Designing a nanobody against UPF0102 protein A2Y33_03035

Target sequence: MAKSNKAFGDYGEDIAGRYLEGLGYRLLAKNYRNRYGEIDLILLDNGVLVLAEVKIRRNPDDAGLEDTISMTKIKKILKCAEIYLEGNVVEFKEMRIDAVLVLEGSGAQRINHIKDIY

Starting nanobody: QVQLVESGGGLVQPGRSLRLSCAASGYRVRSSSMAWYRQAPGKQRELVASIGLAGDTDYADSVKGRFTISRDNGKNTVYLQMNSLKPEDTAVYYCNVRVPDYWGQGTQVTVSS

Structure prediction before any mutation:
Amino acid sequence: MAKSNKAFGDYGEDIAGRYLEGLGYRLLAKNYRNRYGEIDLILLDNGVLVLAEVKIRRNPDDAGLEDTISMTKIKKILKCAEIYLEGNVVEFKEMRIDAVLVLEGSGAQRINHIKDIY
Amino acid sequence: QVQLVESGGGLVQPGRSLRLSCAASGYRVRSSSMAWYRQAPGKQRELVASIGLAGDTDYADSVKGRFTISRDNGKNTVYLQMNSLKPEDTAVYYCNVRVPDYWGQGTQVTVSS
Repeated sequence: MAKSNKAFGDYGEDIAGRYLEGLGYRLLAKNYRNRYGEIDLILLDNGVLVLAEVKIRRNPDDAGLEDTISMTKIKKILKCAEIYLEGNVVEFKEMRIDAVLVLEGSGAQRINHIKDIY
Repeated sequence: QVQLVESGGGLVQPGRSLRLSCAASGYRVRSSSMAWYRQAPGKQRELVASIGLAGDTDYADSVKGRFTISRDNGKNTVYLQMNSLKPEDTAVYYCNVRVPDYWGQGTQVTVSS
């Protein structure tokens, strides 16, 4: 069992980060926060800046699968990213927001990676 | 190769309107903050309007209420709607991508009787 919501979320982000790195993405930052919001993972995929929102669920029947990120959250991610880019030199030509859903069932993990949700 | 091509400038009478366009190629306008700058003869280039990643806008005090920046991600184009033009708006107007730092060649706007 996860010990807290934060610890369970951190665990989910570790899984998602390893998954994306296994696809060849380079992790730039994890749990980046500023006054506008937070970004779970920031990665580079062959010249594309990827802002990943991670969700983890124990039960695949949970209704959260159908609506992973609201427009309000997307705007917060984008404003947060703007500040990140002001303070960090990153060369890219395109940016996207991805959702990574981690489903943790009976000892098996499934990952649903949805590219460019915005 | 990134290119920004401004258009829509010209000679107009005070009180009239112009719409500037900035067509981008080799770069997605949704992927960075975009801005319009202007430079009048003998003066430093100044920020006129900006639009952030989230679509939030900001304007120089001298143009607030008269100018509107917008972005069409489908056409990969940024616009500056300039209403109630004044002679002091006369300048070369430049489109800018903030990060990476790219500039267009500019388009002349002249407001004169």

The target was UPF0102 protein A2Y33_03035 from unclassified Spirochaetota, or possibly one domain of it. All structures and binding outcomes here were computed, not measured. Residues are numbered sequentially along each chain, not by an antibody scheme.

The site on the target comprised a helical face (K75 to L85), a strand (E94 to I97) and nearby loop residues. In the starting binder's CDR1, Y27 lay against target K93, R28 and R30 formed salt bridges with target E94 and D116, and S31 hydrogen-bonded to the backbone of target M95. In CDR2, L53 rested on target L78, A81, E82 and M95, with A54 beside target K75 and K79. Every swap below was made in the binder, on the best design so far, called the working design.

1. R28->Q/S31->H was predicted to diminish binding. These CDR1 swaps removed the charge that paired with target E94 and the serine that bonded to target M95. The model could not place the variant reliably, and either swap could have been responsible. The starting design was retained.

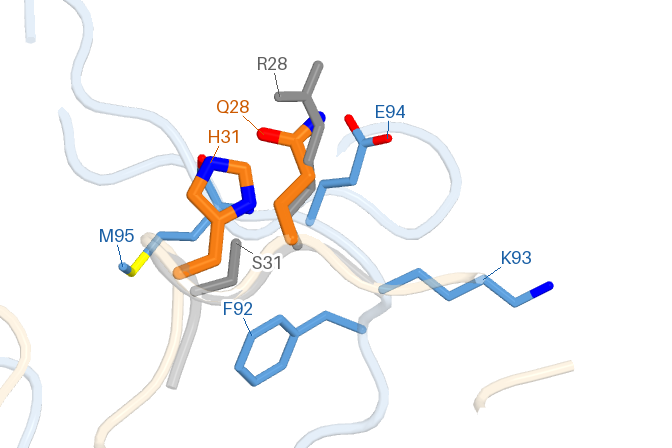
R28->Q/S31->H near target K93, E94 and M95, with old side chains gray, new ones orange and target residues blue. Throughout, dashed lines are the polar contacts of just the one model drawn; the text goes by what most predictions agree on, which may be fewer bonds.

2. With L53->M/V99->A, predicted affinity was higher. M53 kept leucine's contacts with target L78, E82 and M95, and its backbone gained a hydrogen bond to E82. In CDR3, A99 settled against target L85, where valine had only grazed target F92. Binder R28 also gained a backbone hydrogen bond with target K93. A flexible methionine and a smaller alanine may have eased the fit, though their shares could not be separated. This became the working design.

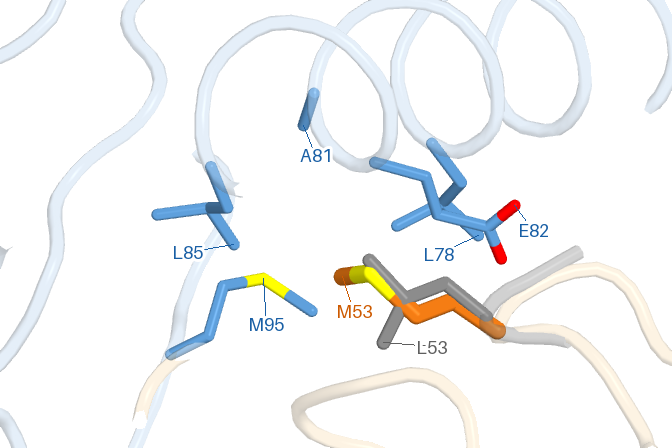
L53->M among target L78, A81, E82, L85 and M95.

3. M53->N/A99->V was predicted to bind much more weakly and was dropped. No dependable pose emerged. Valine at 99 had been compatible with the starting complex, so suspicion fell on asparagine, a short, polar substitute for the methionine covering target L78 and M95.

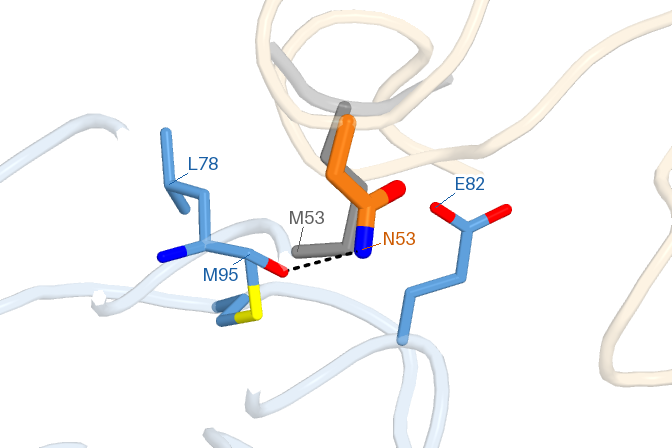
M53->N beside target L78, E82 and M95.

4. G26->R left predicted affinity about the same. Glycine in CDR1 had scarcely reached target K93, and arginine brought a like charge near it. A long, mobile side chain can perhaps turn away from such repulsion at little cost. The working design kept G26.

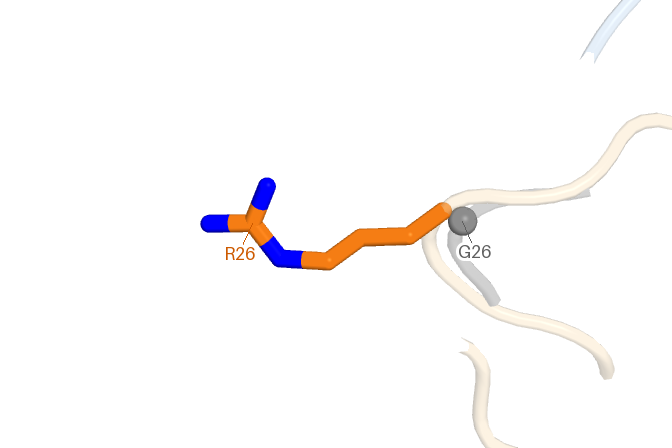
G26->R, with no target residue near enough to be drawn.

5. By the model, R28->T/M53->D was far less likely to bind, and it was discarded. Its placement was uncertain. Threonine shortened the side chain lying along target E94, while aspartate put a negative charge where methionine had met target L78, M95 and the acidic E82. Either could have been costly.

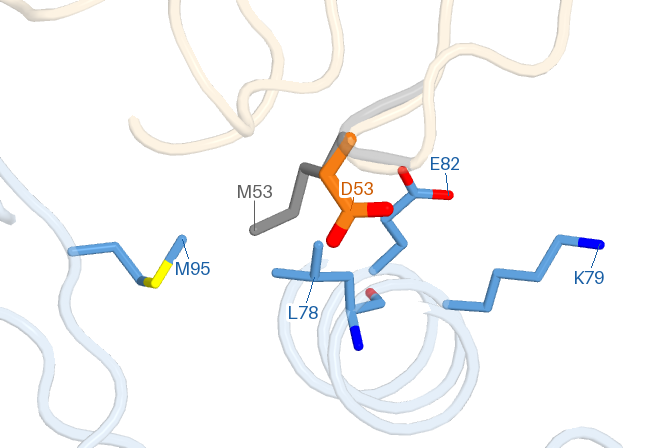
M53->D laid onto the earlier design's pose, near target L78, K79, E82 and M95.

6. M53->V alone was predicted to diminish binding sharply. The model again found no convincing pose. Valine is nonpolar, like leucine and methionine, but shorter and branched close to the backbone. The result suggested that spanning target L78 and M95 required reach as well as hydrophobicity. M53 stayed.

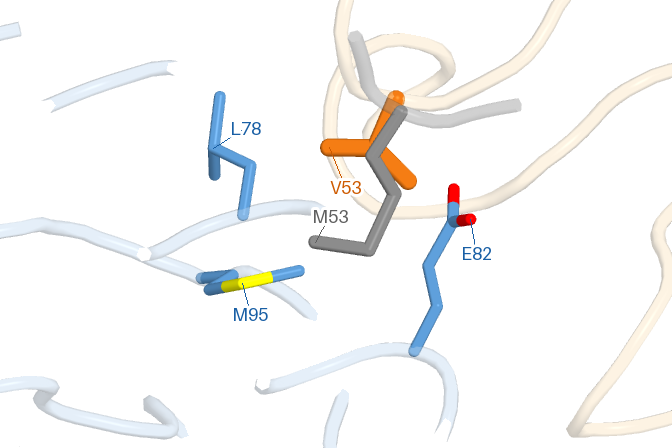
M53->V facing target L78, E82 and M95.

7. A54->L was predicted to bind more weakly. Leucine added target L78 to alanine's contact with K75, and binder D56 gained a salt bridge to target K79. However, binder M53 lost its hold on target L78 and M95. The larger residue apparently displaced a more valuable neighbor, and it was not kept.

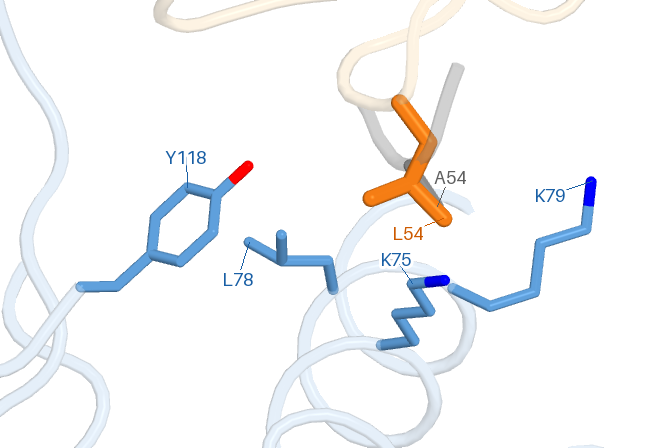
A54->L near target K75, L78 and K79.

8. Predicted affinity was far lower for Y27->W/A54->F, which was set aside. Y27 had lain against target F92 and K93, and A54 against target K75. With both enlarged, no reliable pose was found. Crowding at 54 would agree with round 7, but the tryptophan may also have contributed.

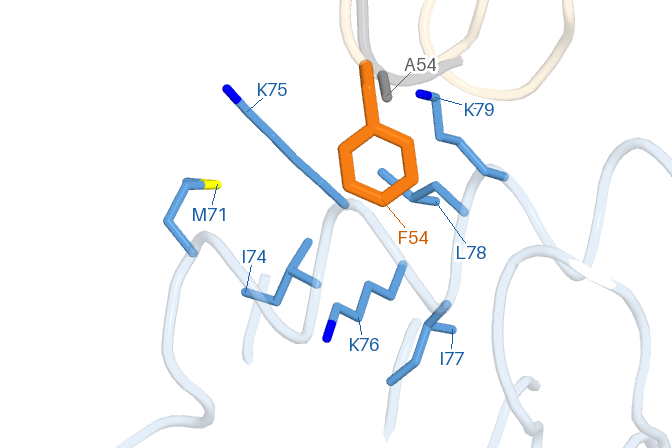
A54->F laid onto the earlier design's pose, near target K75, L78 and K79.

9. R98->Y/Y102->S was predicted to bind far more weakly. In CDR3, Y98 pressed against target E86, which arginine had only brushed, while S102 lost tyrosine's slight contact with target F92. Binder P100 also left F92. These modest changes did not fully explain so large a fall. Both original residues were retained.

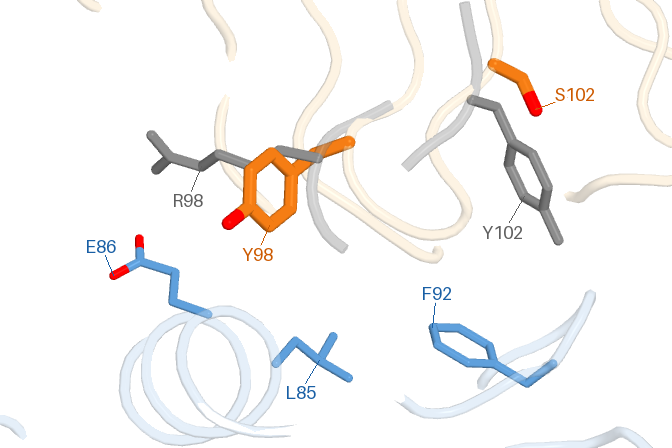
R98->Y/Y102->S near target L85, E86 and F92.

10. R30->P/S33->D made binding much less likely, by the model, and was rejected. Both CDR1 residues had made only light contact in the working design, and the variant had no trustworthy pose. Proline may have distorted the loop, or aspartate may have been repelled by target E82.

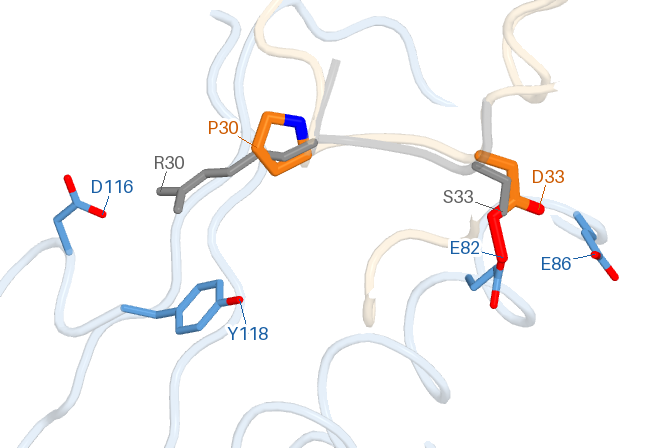
R30->P/S33->D near target E82, E86, D116 and Y118.

11. For R28->E/M53->N, predicted affinity was much lower, so the working design stood. The complex could not be modelled with confidence. Glutamate reversed the charge beside the acidic target E94, and asparagine again removed nonpolar cover from target L78 and M95. Neither effect was isolated.

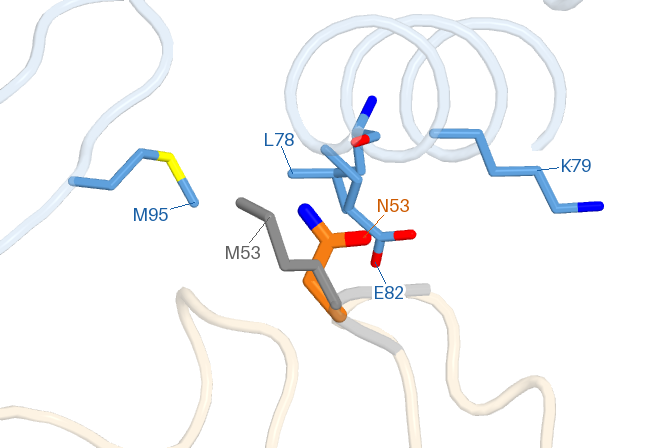
M53->N laid onto the earlier design's pose, beside target L78, K79, E82 and M95.

12. G26->D/A54->P was predicted to boost binding. D26 lay against target K93 and formed a salt bridge that glycine could not offer. P54 extended alanine's contact with target K75 to L78 and K79, and binder D56 paired with K79. Proline's compact ring may have added packing without the displacement seen with leucine. The pair shared the credit, and both entered the working design.

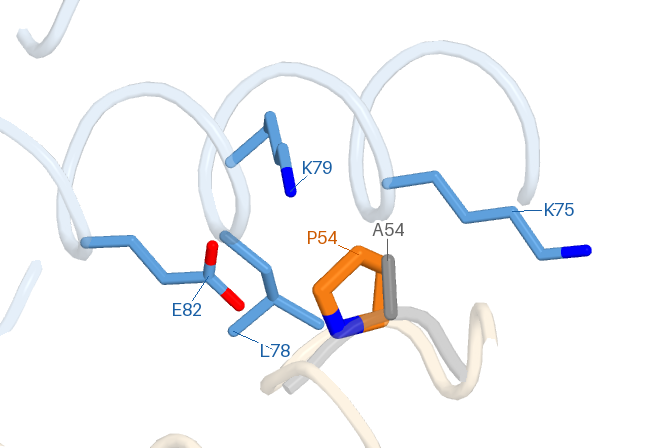
A54->P against target K75, L78, K79 and E82.

13. D26->N/D56->Y was predicted to weaken binding greatly. N26 hardly reached target K93, and Y56 made no lasting contact, so the salt bridges to target K93 and K79 both disappeared. Removing D56's like charge near target E82 did not compensate. Pairing with these lysines seemed to matter, although the two losses could not be ranked. The aspartates stayed.

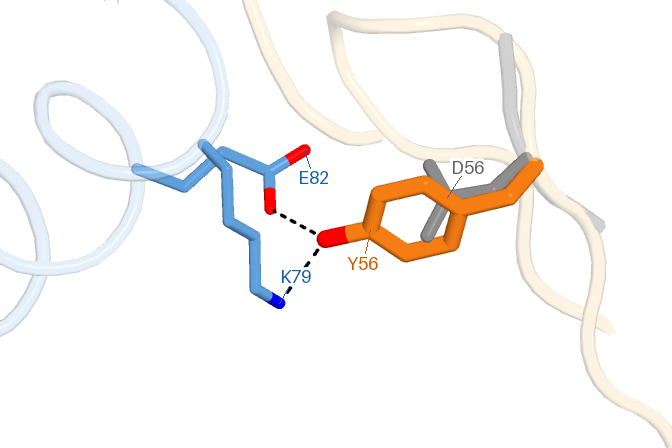
D56->Y near target K79 and E82.

14. G52->L lowered predicted affinity. Leucine in CDR2 packed against target E82, which glycine had barely met, and binder R98 gained a salt bridge with target E86. Yet binder R30, S31 and M53 lost contacts with target M95, E94 and A81, respectively. The added bulk probably shifted the binder off its seat, and glycine was kept.

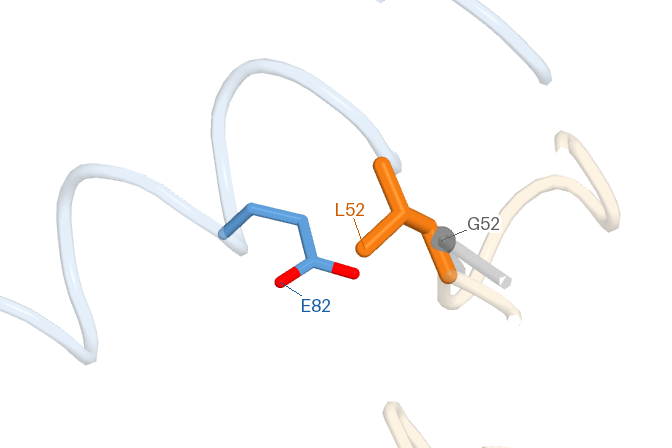
G52->L beside target E82.

15. Y27->T was less likely to bind, by the model. Threonine replaced the ring's packing on target K93 with a hydrogen bond to its backbone. Binder R28 gained a salt bridge with target E94, but both D26 and R28 lost their bonds to K93. Tyrosine, which was retained, may have held its neighbors in position.

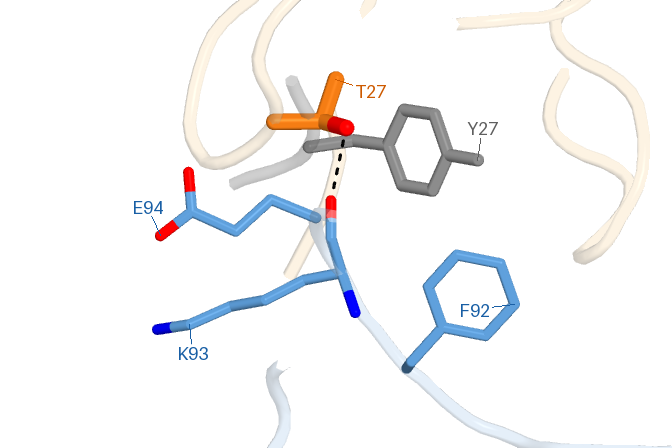
Y27->T near target F92, K93 and E94.

16. R30->M was predicted to bind more weakly and was not adopted. In the working design, arginine now bonded to the backbone of target M95 and formed a salt bridge with target D116. Methionine merely rested on target Y118. Similar length apparently could not replace a charged, hydrogen-donating tip.

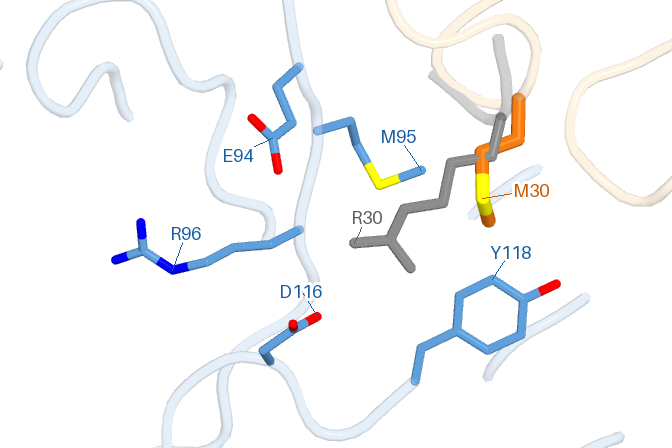
R30->M near target M95, D116 and Y118.

17. Y27->W/R28->I was predicted to diminish binding severely. Neither new residue kept a steady contact where the old pair had engaged target K93 and E94, and binder D26 lost its salt bridge. Binder V29 reached target F92, but this stretch of CDR1 had largely let go. The blame could not be divided, and neither swap was kept.

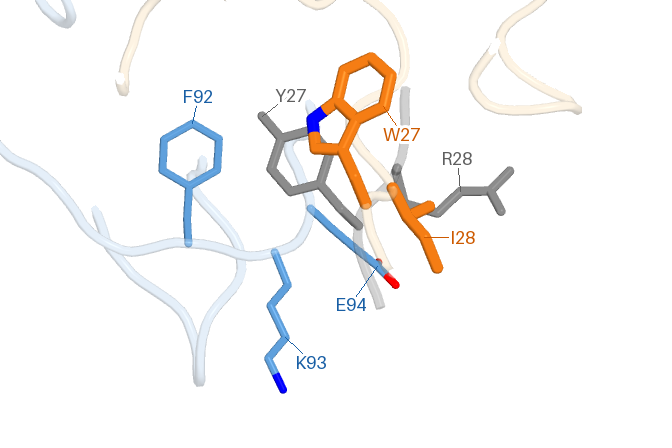
Y27->W/R28->I near target F92, K93 and E94.

18. S31->Y was predicted to bind more tightly. Serine had touched target E94 and M95 and bonded to the M95 backbone. Tyrosine gave up that bond but packed against target L78, M95 and I97, while binder M53 reached target L85 in place of A99. Covering this nonpolar patch with a large ring was probably worth more than the lost bond. The smaller, more polar histidine of round 1 had not been tested alone. Y31 joined the working design.

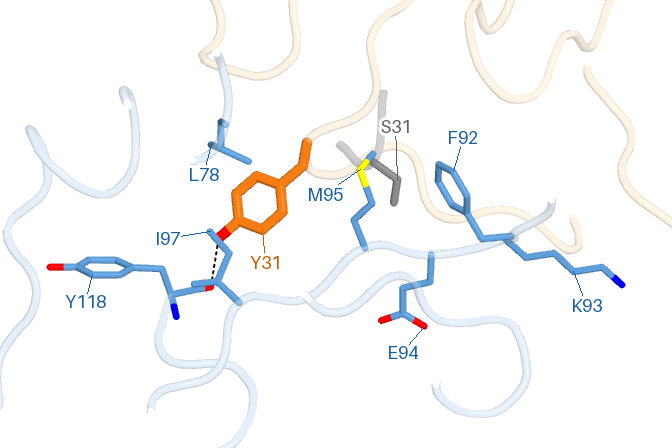
S31->Y among target L78, M95 and I97.

19. With P54->R, predicted affinity was far lower. Proline had fitted against target K75, L78 and K79, whereas the arginine variant had no credible pose. A long, positive side chain between two lysines probably suffered both crowding and repulsion. P54 remained.

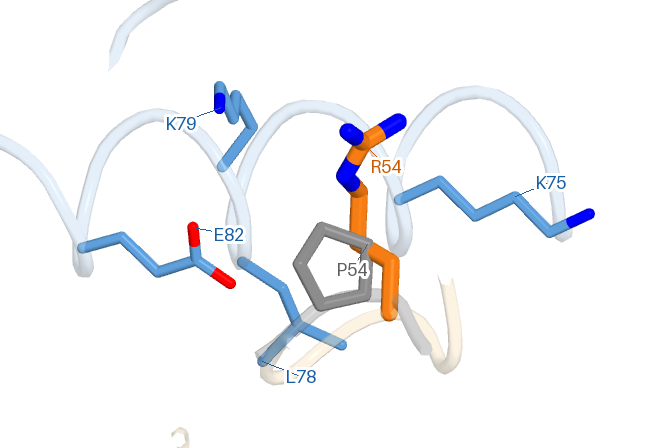
P54->R near target K75, L78, K79 and E82.

The best design overall came from round 18 and carried G26->D/S31->Y/L53->M/A54->P/V99->A. It was predicted to bind far more tightly than the start, and its interface was modelled with confidence.

Final nanobody: QVQLVESGGGLVQPGRSLRLSCAASDYRVRYSSMAWYRQAPGKQRELVASIGMPGDTDYADSVKGRFTISRDNGKNTVYLQMNSLKPEDTAVYYCNVRAPDYWGQGTQVTVSS

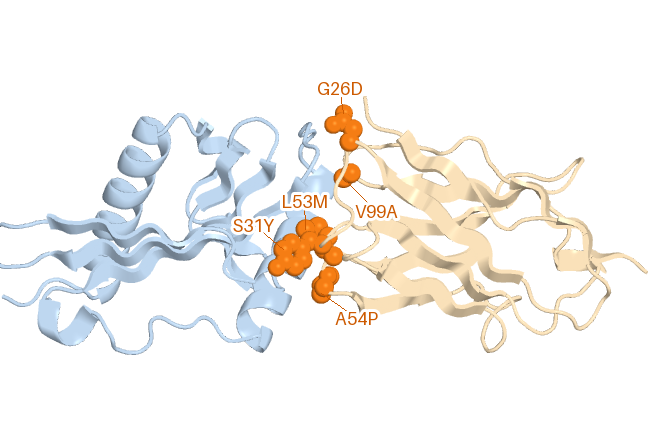
The final complex, with the target pale blue, the binder pale orange and side chains that differ from the start shown as orange spheres.

The predictions favored a nonpolar center flanked by complementary charges. At the center, they favored tyrosine at binder position 31 over target L78, M95 and I97, and a long, nonpolar methionine at 53 across target L78, A81, L85 and M95. Beside these, they preferred compact residues, with glycine at 52 and proline at 54. Around the edge, they favored binder D26 and Y27 at target K93, R30 at target D116 and D56 at target K79. Binder R28, along target E94, and the small A99 also belonged to the favored design, though neither was changed alone. The predictions argued against short or polar residues at 53, bulk at 52 or 54, loss of the tyrosine at 27, and removal of the charges that paired with the target.